# Side-chain replacements in a nanobody against a Stenotrophomonas CDI immunity protein

The target, a CDI immunity protein domain-containing protein from Stenotrophomonas: MSDQLFGSWMDKRDSNWVVFAYFDWIYSSGMFIQMLECLSKRWGFGTDDVDCRFPDNNSFDVDDHFSGVEFSYGLMYDPDVVIVSDEEFGRYLDMACFKYIERTPGSAEYVRSMLSRNEPGNG

The starting nanobody: EVQLQASGGGLVQAGGSLRLSCAASGRTSSSRVMAWFRQAPGKEREFVTAILWSVGLTSYTDSVKGRFTISRDNAKNTVYLEMNSLKPEDTAVYYCATTSFRSGSSYLSDSGYDYWGQGTQVTVSS

Co-folded model of the target and the binder:
């Protein structure tokens, strides 16, 4: 519980539980800032167990041709996957950063500067 | 601009309860976080609680956890602070504030907020 940003707050009936599980895993692994630096540039970030990736419609790999932002959990065996809209992604990132700042107040200015780069509608 | 109107303060005995309201008006579309701060005589203004408006995610300072509850009413653009088990050390002027969240200082610091209400006095007698 103390190693999770969302933990018990998360509604287990939420169809986007994969997104919260991704952020909880990244946070508990000590990689929140590295993840934020990547996601703020729309660069993917993941581990052996979880992943977040963005579309690349210029890629030869057709699996990169999608709309939104993809989150995956349980990468080793039959992962759970969700794709959320860019607007939903922005809201989930706000939620994760809101909780992270609560836990790590000294990071607040840096975290908010990363969020300002990832403003929805500015591309 | 955003205008904030705080109300609901008063005098109450220790152990009692009060409910504060903060109604927002004006251009509220960028107000992602709404918060309560308080300032006791001779002290600096301190964070009490905040709510991330779009989803209802909350944060509380340790001294009020379990006793205070922040909530929202989207239809009225209003946040509430339900204060229970009040103590004399809760005596302060309570201010509501809002920020876009995506710029400036921490939402845990008063320097992180763009717009402020006038405050409402809460006095808890022993």
């Amino acid at each position: 519980m103390s190693d999770q940003l969302f933990g018990s707050w998360m509604d287990k009936r939420d169809s986007n539980w994969v997104v919260f599980a991704y952020f909880d895993w990244i946070y508990s692994s000590g990689m929140f800032i590295q993840m934020l630096e990547c996601l703020s540039k729309r660069w993917g970030f993941g581990t052996d167990d979880v992943d977040c990736r963005f579309p690349d419609n210029n890629s030869f790999d057709v699996d990169d041709h999608f709309s939104g932002v993809e989150f995956s959990y349980g990468l080793m065996y039959d992962p759970d996957v969700v794709i959320v809209s860019d607007e939903e992604f922005g809201r989930y990132l706000d939620m994760a950063c809101f909780k992270y700042i609560e836990r790590t107040p000294g990071s607040a200015e840096y975290v908010r500067s990363m969020l300002s780069r990832n403003e929805p509608g500015n591309g | 601009e955003v205008q904030l109107q705080a109300s609901g303060g008063g005098l109450v005995q220790a152990g009692g309860s009060l409910r504060l309201s903060c109604a927002a008006s004006g251009r509220t579309s960028s107000s992602r976080v709404m918060a309560w701060f308080r300032q006791a005589p001779g002290k600096e203004r301190e964070f009490v609680t905040a709510i991330l408006w779009s989803v209802g995610l909350t944060s509380y300072t340790d001294s009020v956890k379990g006793r205070f509850t922040i909530s929202r009413d989207n239809a009225k653009n209003t946040v509430y602070l339900e204060m229970n088990s009040l103590k004399p050390e809760d005596t302060a002027v309570y201010y509501c504030a809002t920020t876009s969240f995506r710029s400036g200082s921490s939402y845990l610091s008063d320097s992180g907020y763009d717009y402020w209400g006038q405050g409402t006095q809460v006095t808890v007698s022993s």

The site was a mostly helical surface, with the target's M95, F98 and I101 forming a hydrophobic patch edged by D94, E102 and R112. The binder covered it with CDR2 and CDR3, while CDR1 reached D94. Numbering is sequential along each chain, rather than by an antibody scheme.

All structures and binding changes here were predicted, not measured. Each trial began from the best design so far, the template, and was compared with it.

## Trial 1: L to Y at position 52, L to Q at 57, T to W at 99

We'd have expected this variant to bind far more weakly than the template. Both CDR2 leucines had rested against the target's M95 and F98, while the binder's T99 only grazed R112. No reliable pose emerged. Added bulk or polarity over the patch may have hurt, but the three replacements could not be separated.

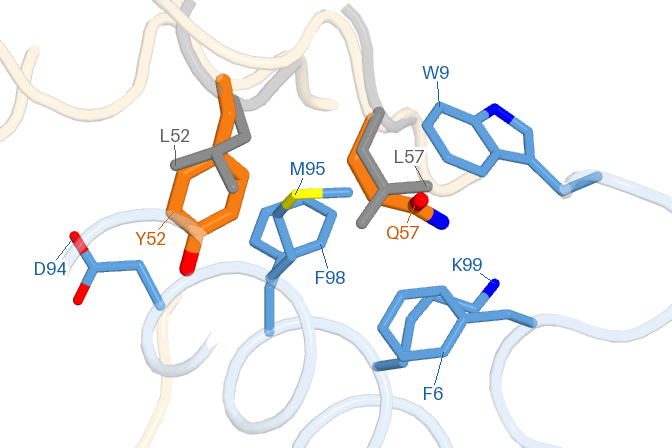
L to Y at 52 and L to Q at 57 on the template's pose, with old side chains gray, new ones orange and target residues, including M95 and F98, blue. Each close-up shows one of several predicted models, with close polar atoms joined by dashes; the text goes by what most predictions agree on, which may be fewer bonds.

## Trial 2: S to T at position 103, S to E at 105, S to P at 106

With these CDR3 replacements, predicted binding weakened sharply. The binder's S103 and S105 had made backbone hydrogen bonds to the target's R112, and the variant could not be placed with confidence. Such bonds depend on loop shape, which proline or a branched threonine might have disturbed.

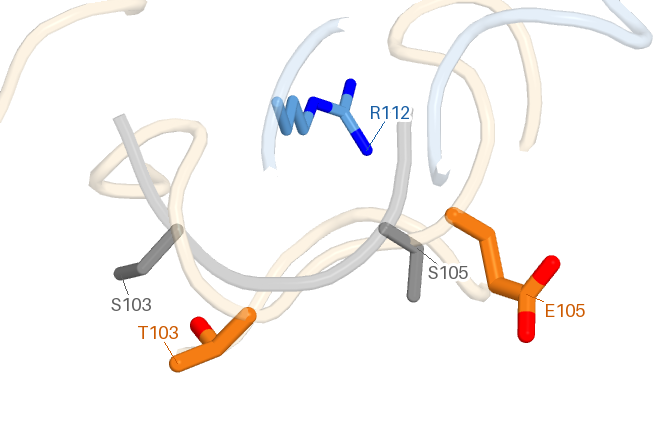
S to T at 103 and S to E at 105, with the target's R112.

## Trial 3: G to I at position 104

The predicted effect of I104 on binding was strongly favorable, and this variant became the template. Glycine had only brushed the target's R112, whereas isoleucine lay against D94 and F98, probably burying more of the patch.

The pose shifted too. The binder's K65 and Y107 gained contacts with the target's E102, and S105 settled against R112. In exchange, the binder's V33 left F98, F101 left D94, and S59 lost its hydrogen bond to E102.

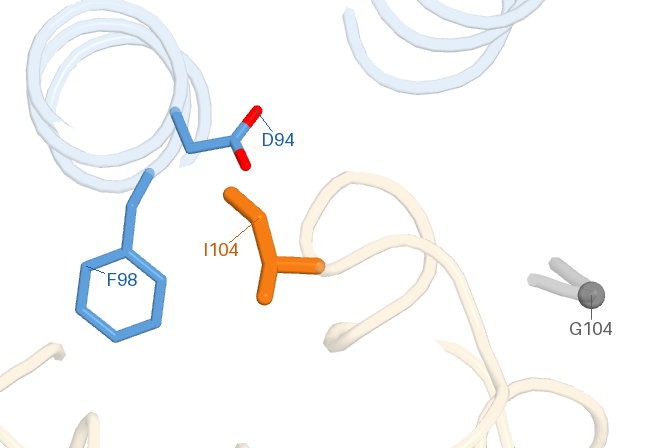
G to I at 104 by the target's D94 and F98, with the old binder superposed on the new pose.

## Trial 4: L to R at position 52

For the R52 variant, we'd have expected much weaker binding. Leucine had covered the target's M95 and F98, and arginine left no trustworthy pose. Burying a charge against these hydrophobic residues was probably too costly.

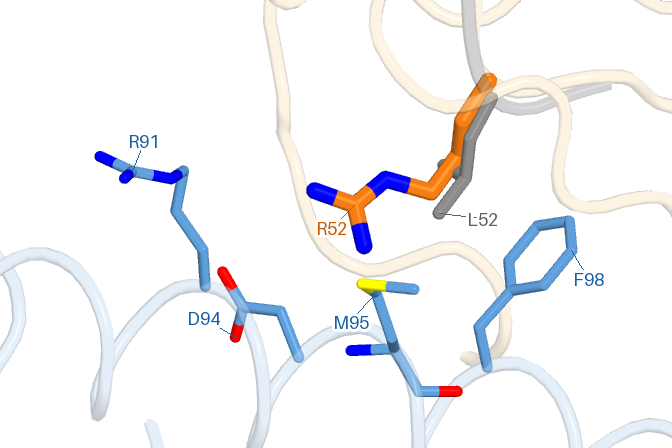
L to R at 52 on the template's pose, near the target's R91, D94, M95 and F98.

## Trial 5: L to M at position 52

With M52, predicted binding improved, and the replacement was kept. Methionine touched the same target residues, M95 and F98, so the contacts alone did not explain the gain. Its flexible, unbranched chain may have fitted more comfortably while staying nonpolar.

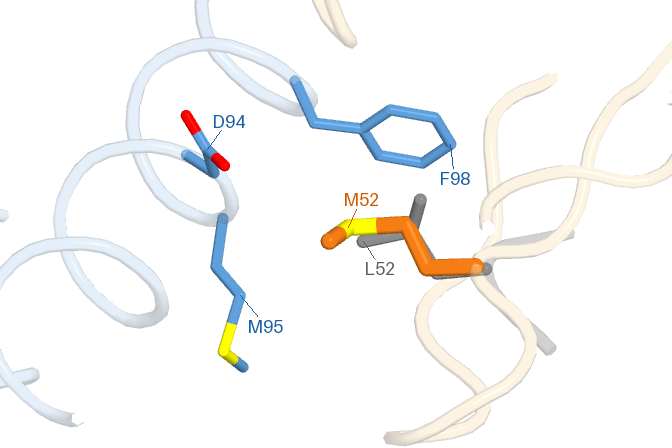
L to M at 52, with the target's D94, M95 and F98.

## Trial 6: S to I at position 54, R to W at 102, S to T at 105

The computed effect on binding was strongly unfavorable. In this template, the binder's S54 and R102 had no persistent target contact, while S105 sat against the target's V111 and R112. The variant's placement was uncertain, and no single replacement could be blamed.

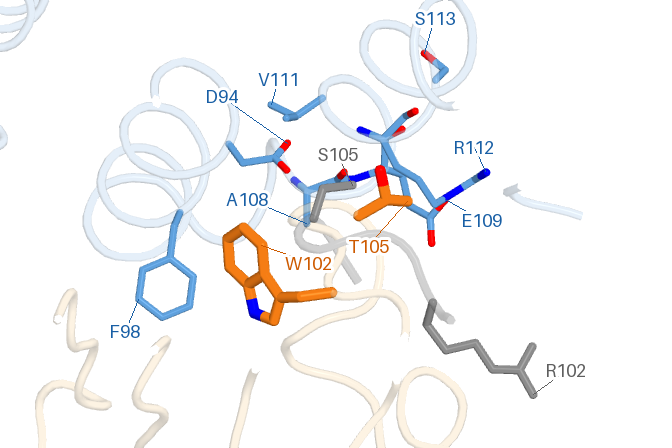
R to W at 102 and S to T at 105 on the template's pose, with target residues including D94, V111 and R112.

## Trial 7: R to F at position 32, L to Y at 57, Y to Q at 107

We'd have expected this combination to bind far less well than the template. It removed the binder's R32 salt bridge to D94 and the Y107 ring that lay on the target's F98 and I101. It also enlarged residue 57, already surrounded by the target's F6, W9, M95, F98 and K99. Any of these might explain why no dependable pose remained.

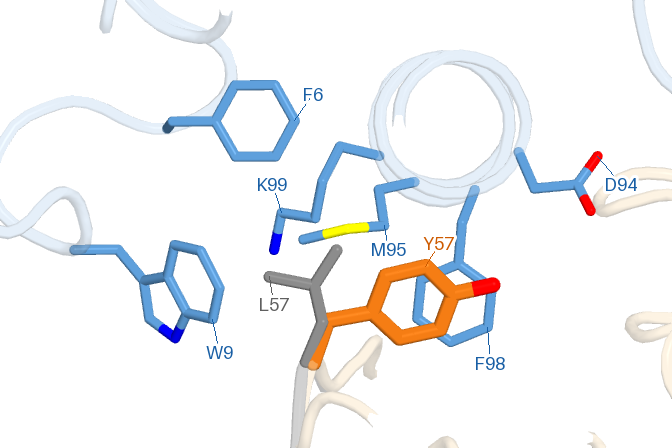
L to Y at 57 on the template's pose, among target residues including F6, W9 and F98.

## Trial 8: R to Y at position 32, T to M at 99, S to E at 106

With these replacements, modelled binding improved, and all three entered the template. The binder's Y32 made a hydrogen bond to D94 in place of the salt bridge, while its R102 regained a salt bridge there and a hydrogen bond to the G90 backbone. Where serine had hardly reached the target's R112, E106 lay against it and paired with its charge. Residue 99 made no steady contact before or after. The new charge pairs plausibly helped, though no replacement was isolated.

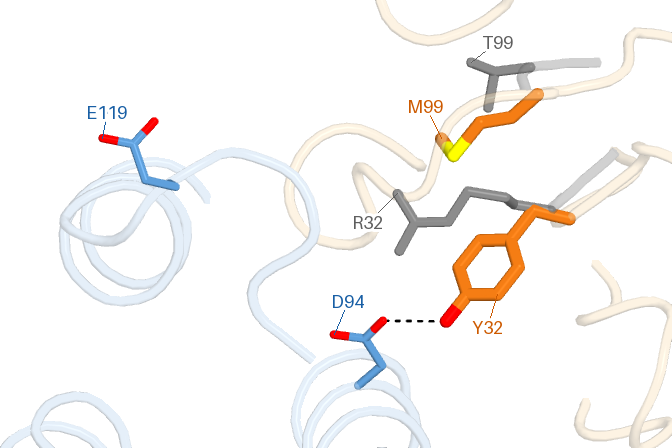
R to Y at 32 and T to M at 99, with the target's D94 and E119.

## Trial 9: T to N at position 58

The predicted effect of N58 on binding was strongly unfavorable. The backbone hydrogen bond to the target's K99 survived, and the binder's Y32 gained contact with D94, but L57 lost the target's F6 and K65 lost E102. These changes seem small for the loss; perhaps branched threonine had steadied the CDR2 strand.

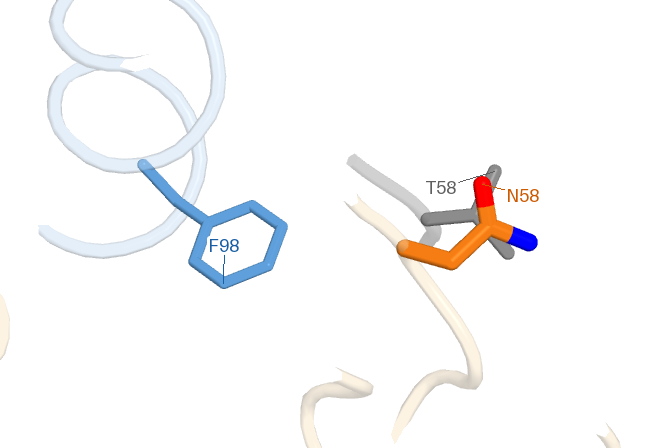
T to N at 58, with the target's F98.

## Trial 10: I to S at position 51

For the S51 variant, we'd have expected far weaker binding. Isoleucine had scarcely touched the target's F98, yet serine gave no reliable pose. This residue usually points into a nanobody's core, so CDR2 may have lost support from beneath.

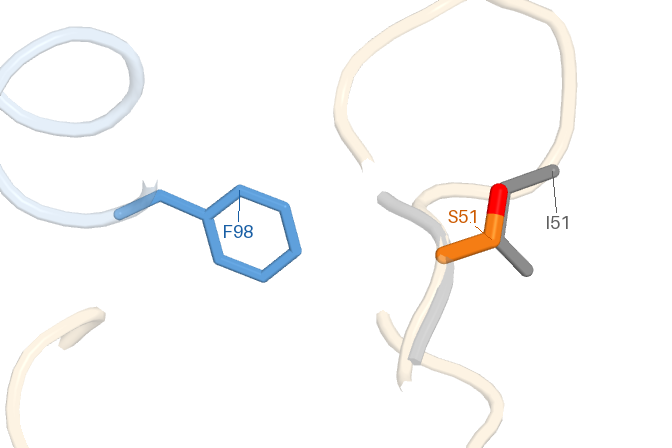
I to S at 51 on the template's pose, with the target's F98.

## Trial 11: A to P at position 50

With P50, predicted binding fell steeply. Alanine had sat against the target's F98, and the proline variant had no well-defined placement. Proline lacks a backbone NH and probably distorted the strand leading into CDR2.

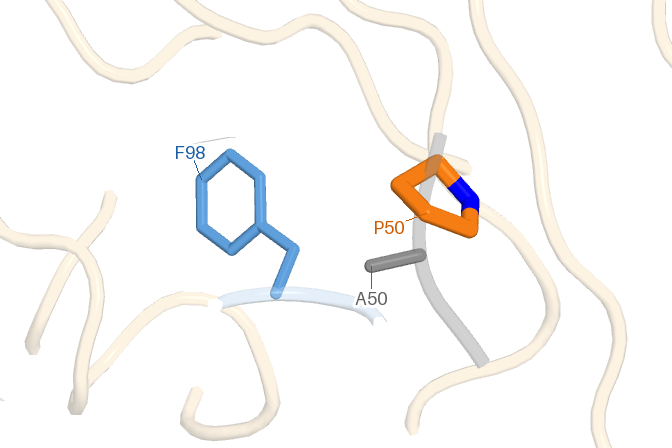
A to P at 50, with the target's F98.

## Trial 12: L to F at position 57, S to T at 105, Y to F at 107

The modelled effect on binding was strongly unfavorable. The binder's F57 kept leucine's partners, T105 added the target's I101, and S59 regained its hydrogen bond to E102. However, F107 lacked tyrosine's hydrogen bonds to the backbone of the target's F98 and E102, and the binder's E106 no longer nestled against R112. The missing hydroxyl is a plausible cause, though it was not tested alone.

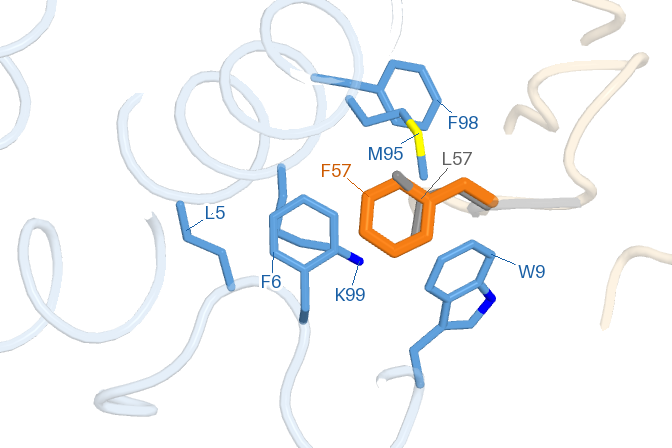
L to F at 57, among target residues including F6, W9, M95 and F98.

## Trial 13: Y to F at position 32

For the F32 variant, we'd have expected binding on par with the template's, and Y32 stayed. The hydrogen bond to the target's D94 gave way to simple contact, and the binder's M52 also reached D94. This hydroxyl apparently added little, or the new contacts compensated.

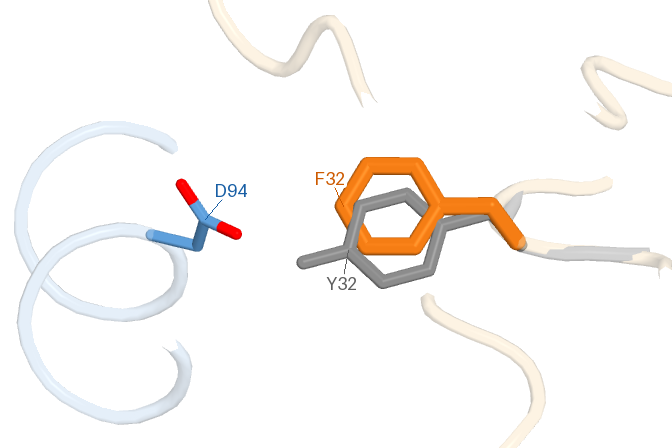
Y to F at 32, with the target's D94.

## Trial 14: I to L at position 104, S to N at 105, L to V at 108

With these replacements, predicted binding weakened greatly, and the pose became uncertain. The binder's I104 had met the target's D94 and F98, S105 had met V111 and R112, and L108 had met I101 and P105. Each replacement was chemically modest, but together they may have spoiled CDR3's fit.

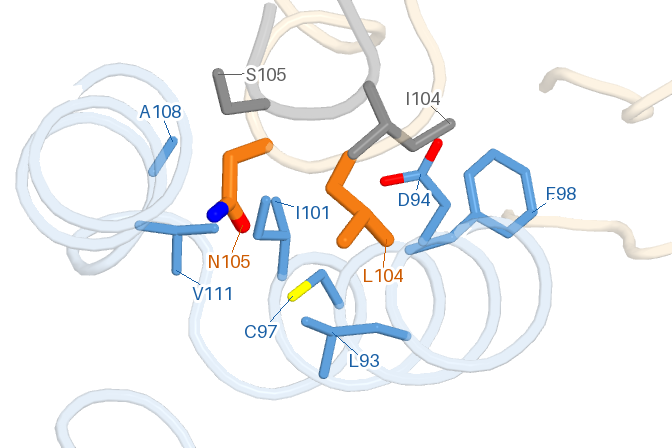
I to L at 104 and S to N at 105 on the template's pose, with target residues including D94, F98 and V111.

## Trial 15: L to G at position 57, I to L at 104, Y to F at 107

The computed effect on binding was again strongly unfavorable, with no dependable pose. Glycine removed the side chain spanning the target's F6, W9, M95, F98 and K99, leucine reshaped a contact with F98, and phenylalanine removed the Y107 hydroxyl. Their separate costs remained unknown.

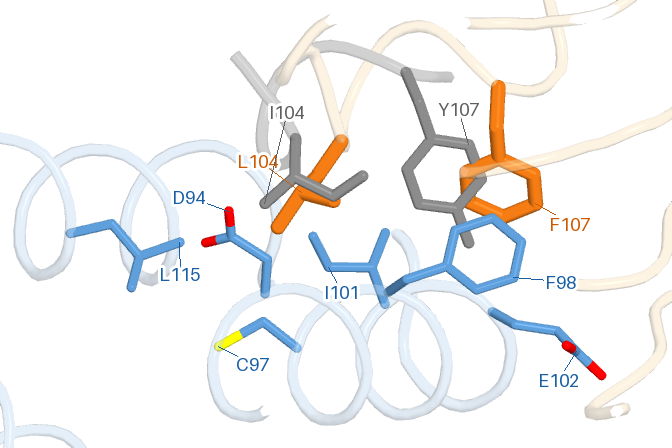
I to L at 104 and Y to F at 107, with target residues including F98, I101 and E102.

## Trial 16: I to Y at position 104

For the Y104 variant, we'd have expected much weaker binding. Isoleucine had fitted against the target's D94 and F98, but the tyrosine variant could not be reliably positioned. A space that rewarded growth from glycine to isoleucine may have been too tight for a ring.

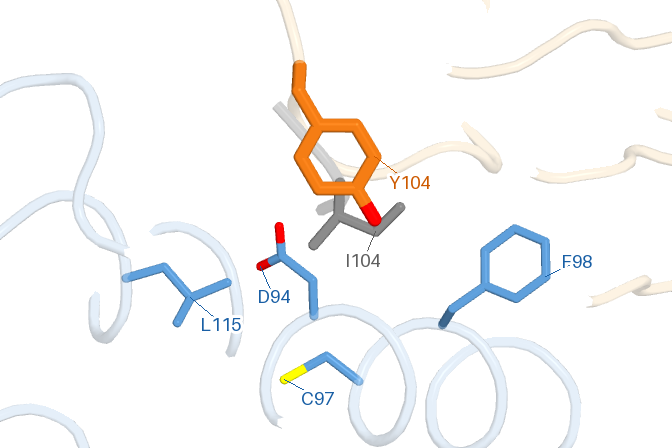
I to Y at 104 on the template's pose, near the target's D94, C97, F98 and L115.

## The final design and what the target wants

The best design overall came from trial 8: EVQLQASGGGLVQAGGSLRLSCAASGRTSSSYVMAWFRQAPGKEREFVTAIMWSVGLTSYTDSVKGRFTISRDNAKNTVYLEMNSLKPEDTAVYYCATMSFRSISEYLSDSGYDYWGQGTQVTVSS

It carried Y32, M52, M99, I104 and E106, had a confidently modelled interface, and was predicted to bind far better than the start.

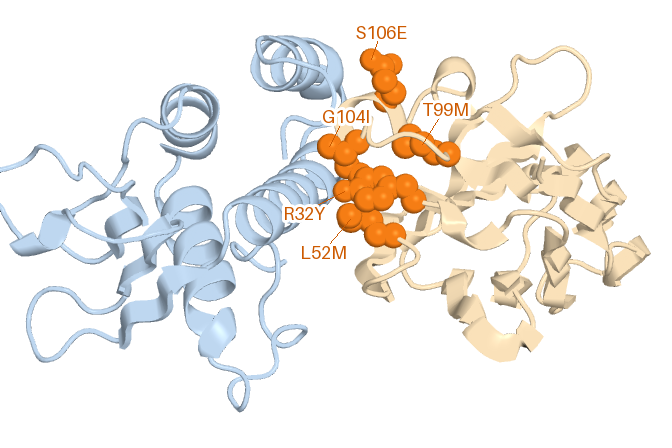
The final complex, with the target pale blue, the binder pale orange and side chains differing from the start as orange spheres.

The predictions favored surrounding the target's F98 and its neighbors with nonpolar side chains of moderate size. Isoleucine at binder position 104 and methionine at 52 had the clearest support, each from a single replacement. L57 reached across to the target's F6 and W9, Y107 combined ring contact with hydrogen bonds to the target's backbone, and L108 covered the target's I101 and P105. These three and the small S105 seem worth keeping, although they were only changed in combinations.

At the rim, the favored design answered charge with charge, setting the binder's R102 against D94 and its E106 against R112. Position 32 accepted either tyrosine or phenylalanine. The predictions argued against arginine at 52, tyrosine at 104, and disturbing the likely supports of CDR2 with proline at 50, serine at 51 or asparagine at 58.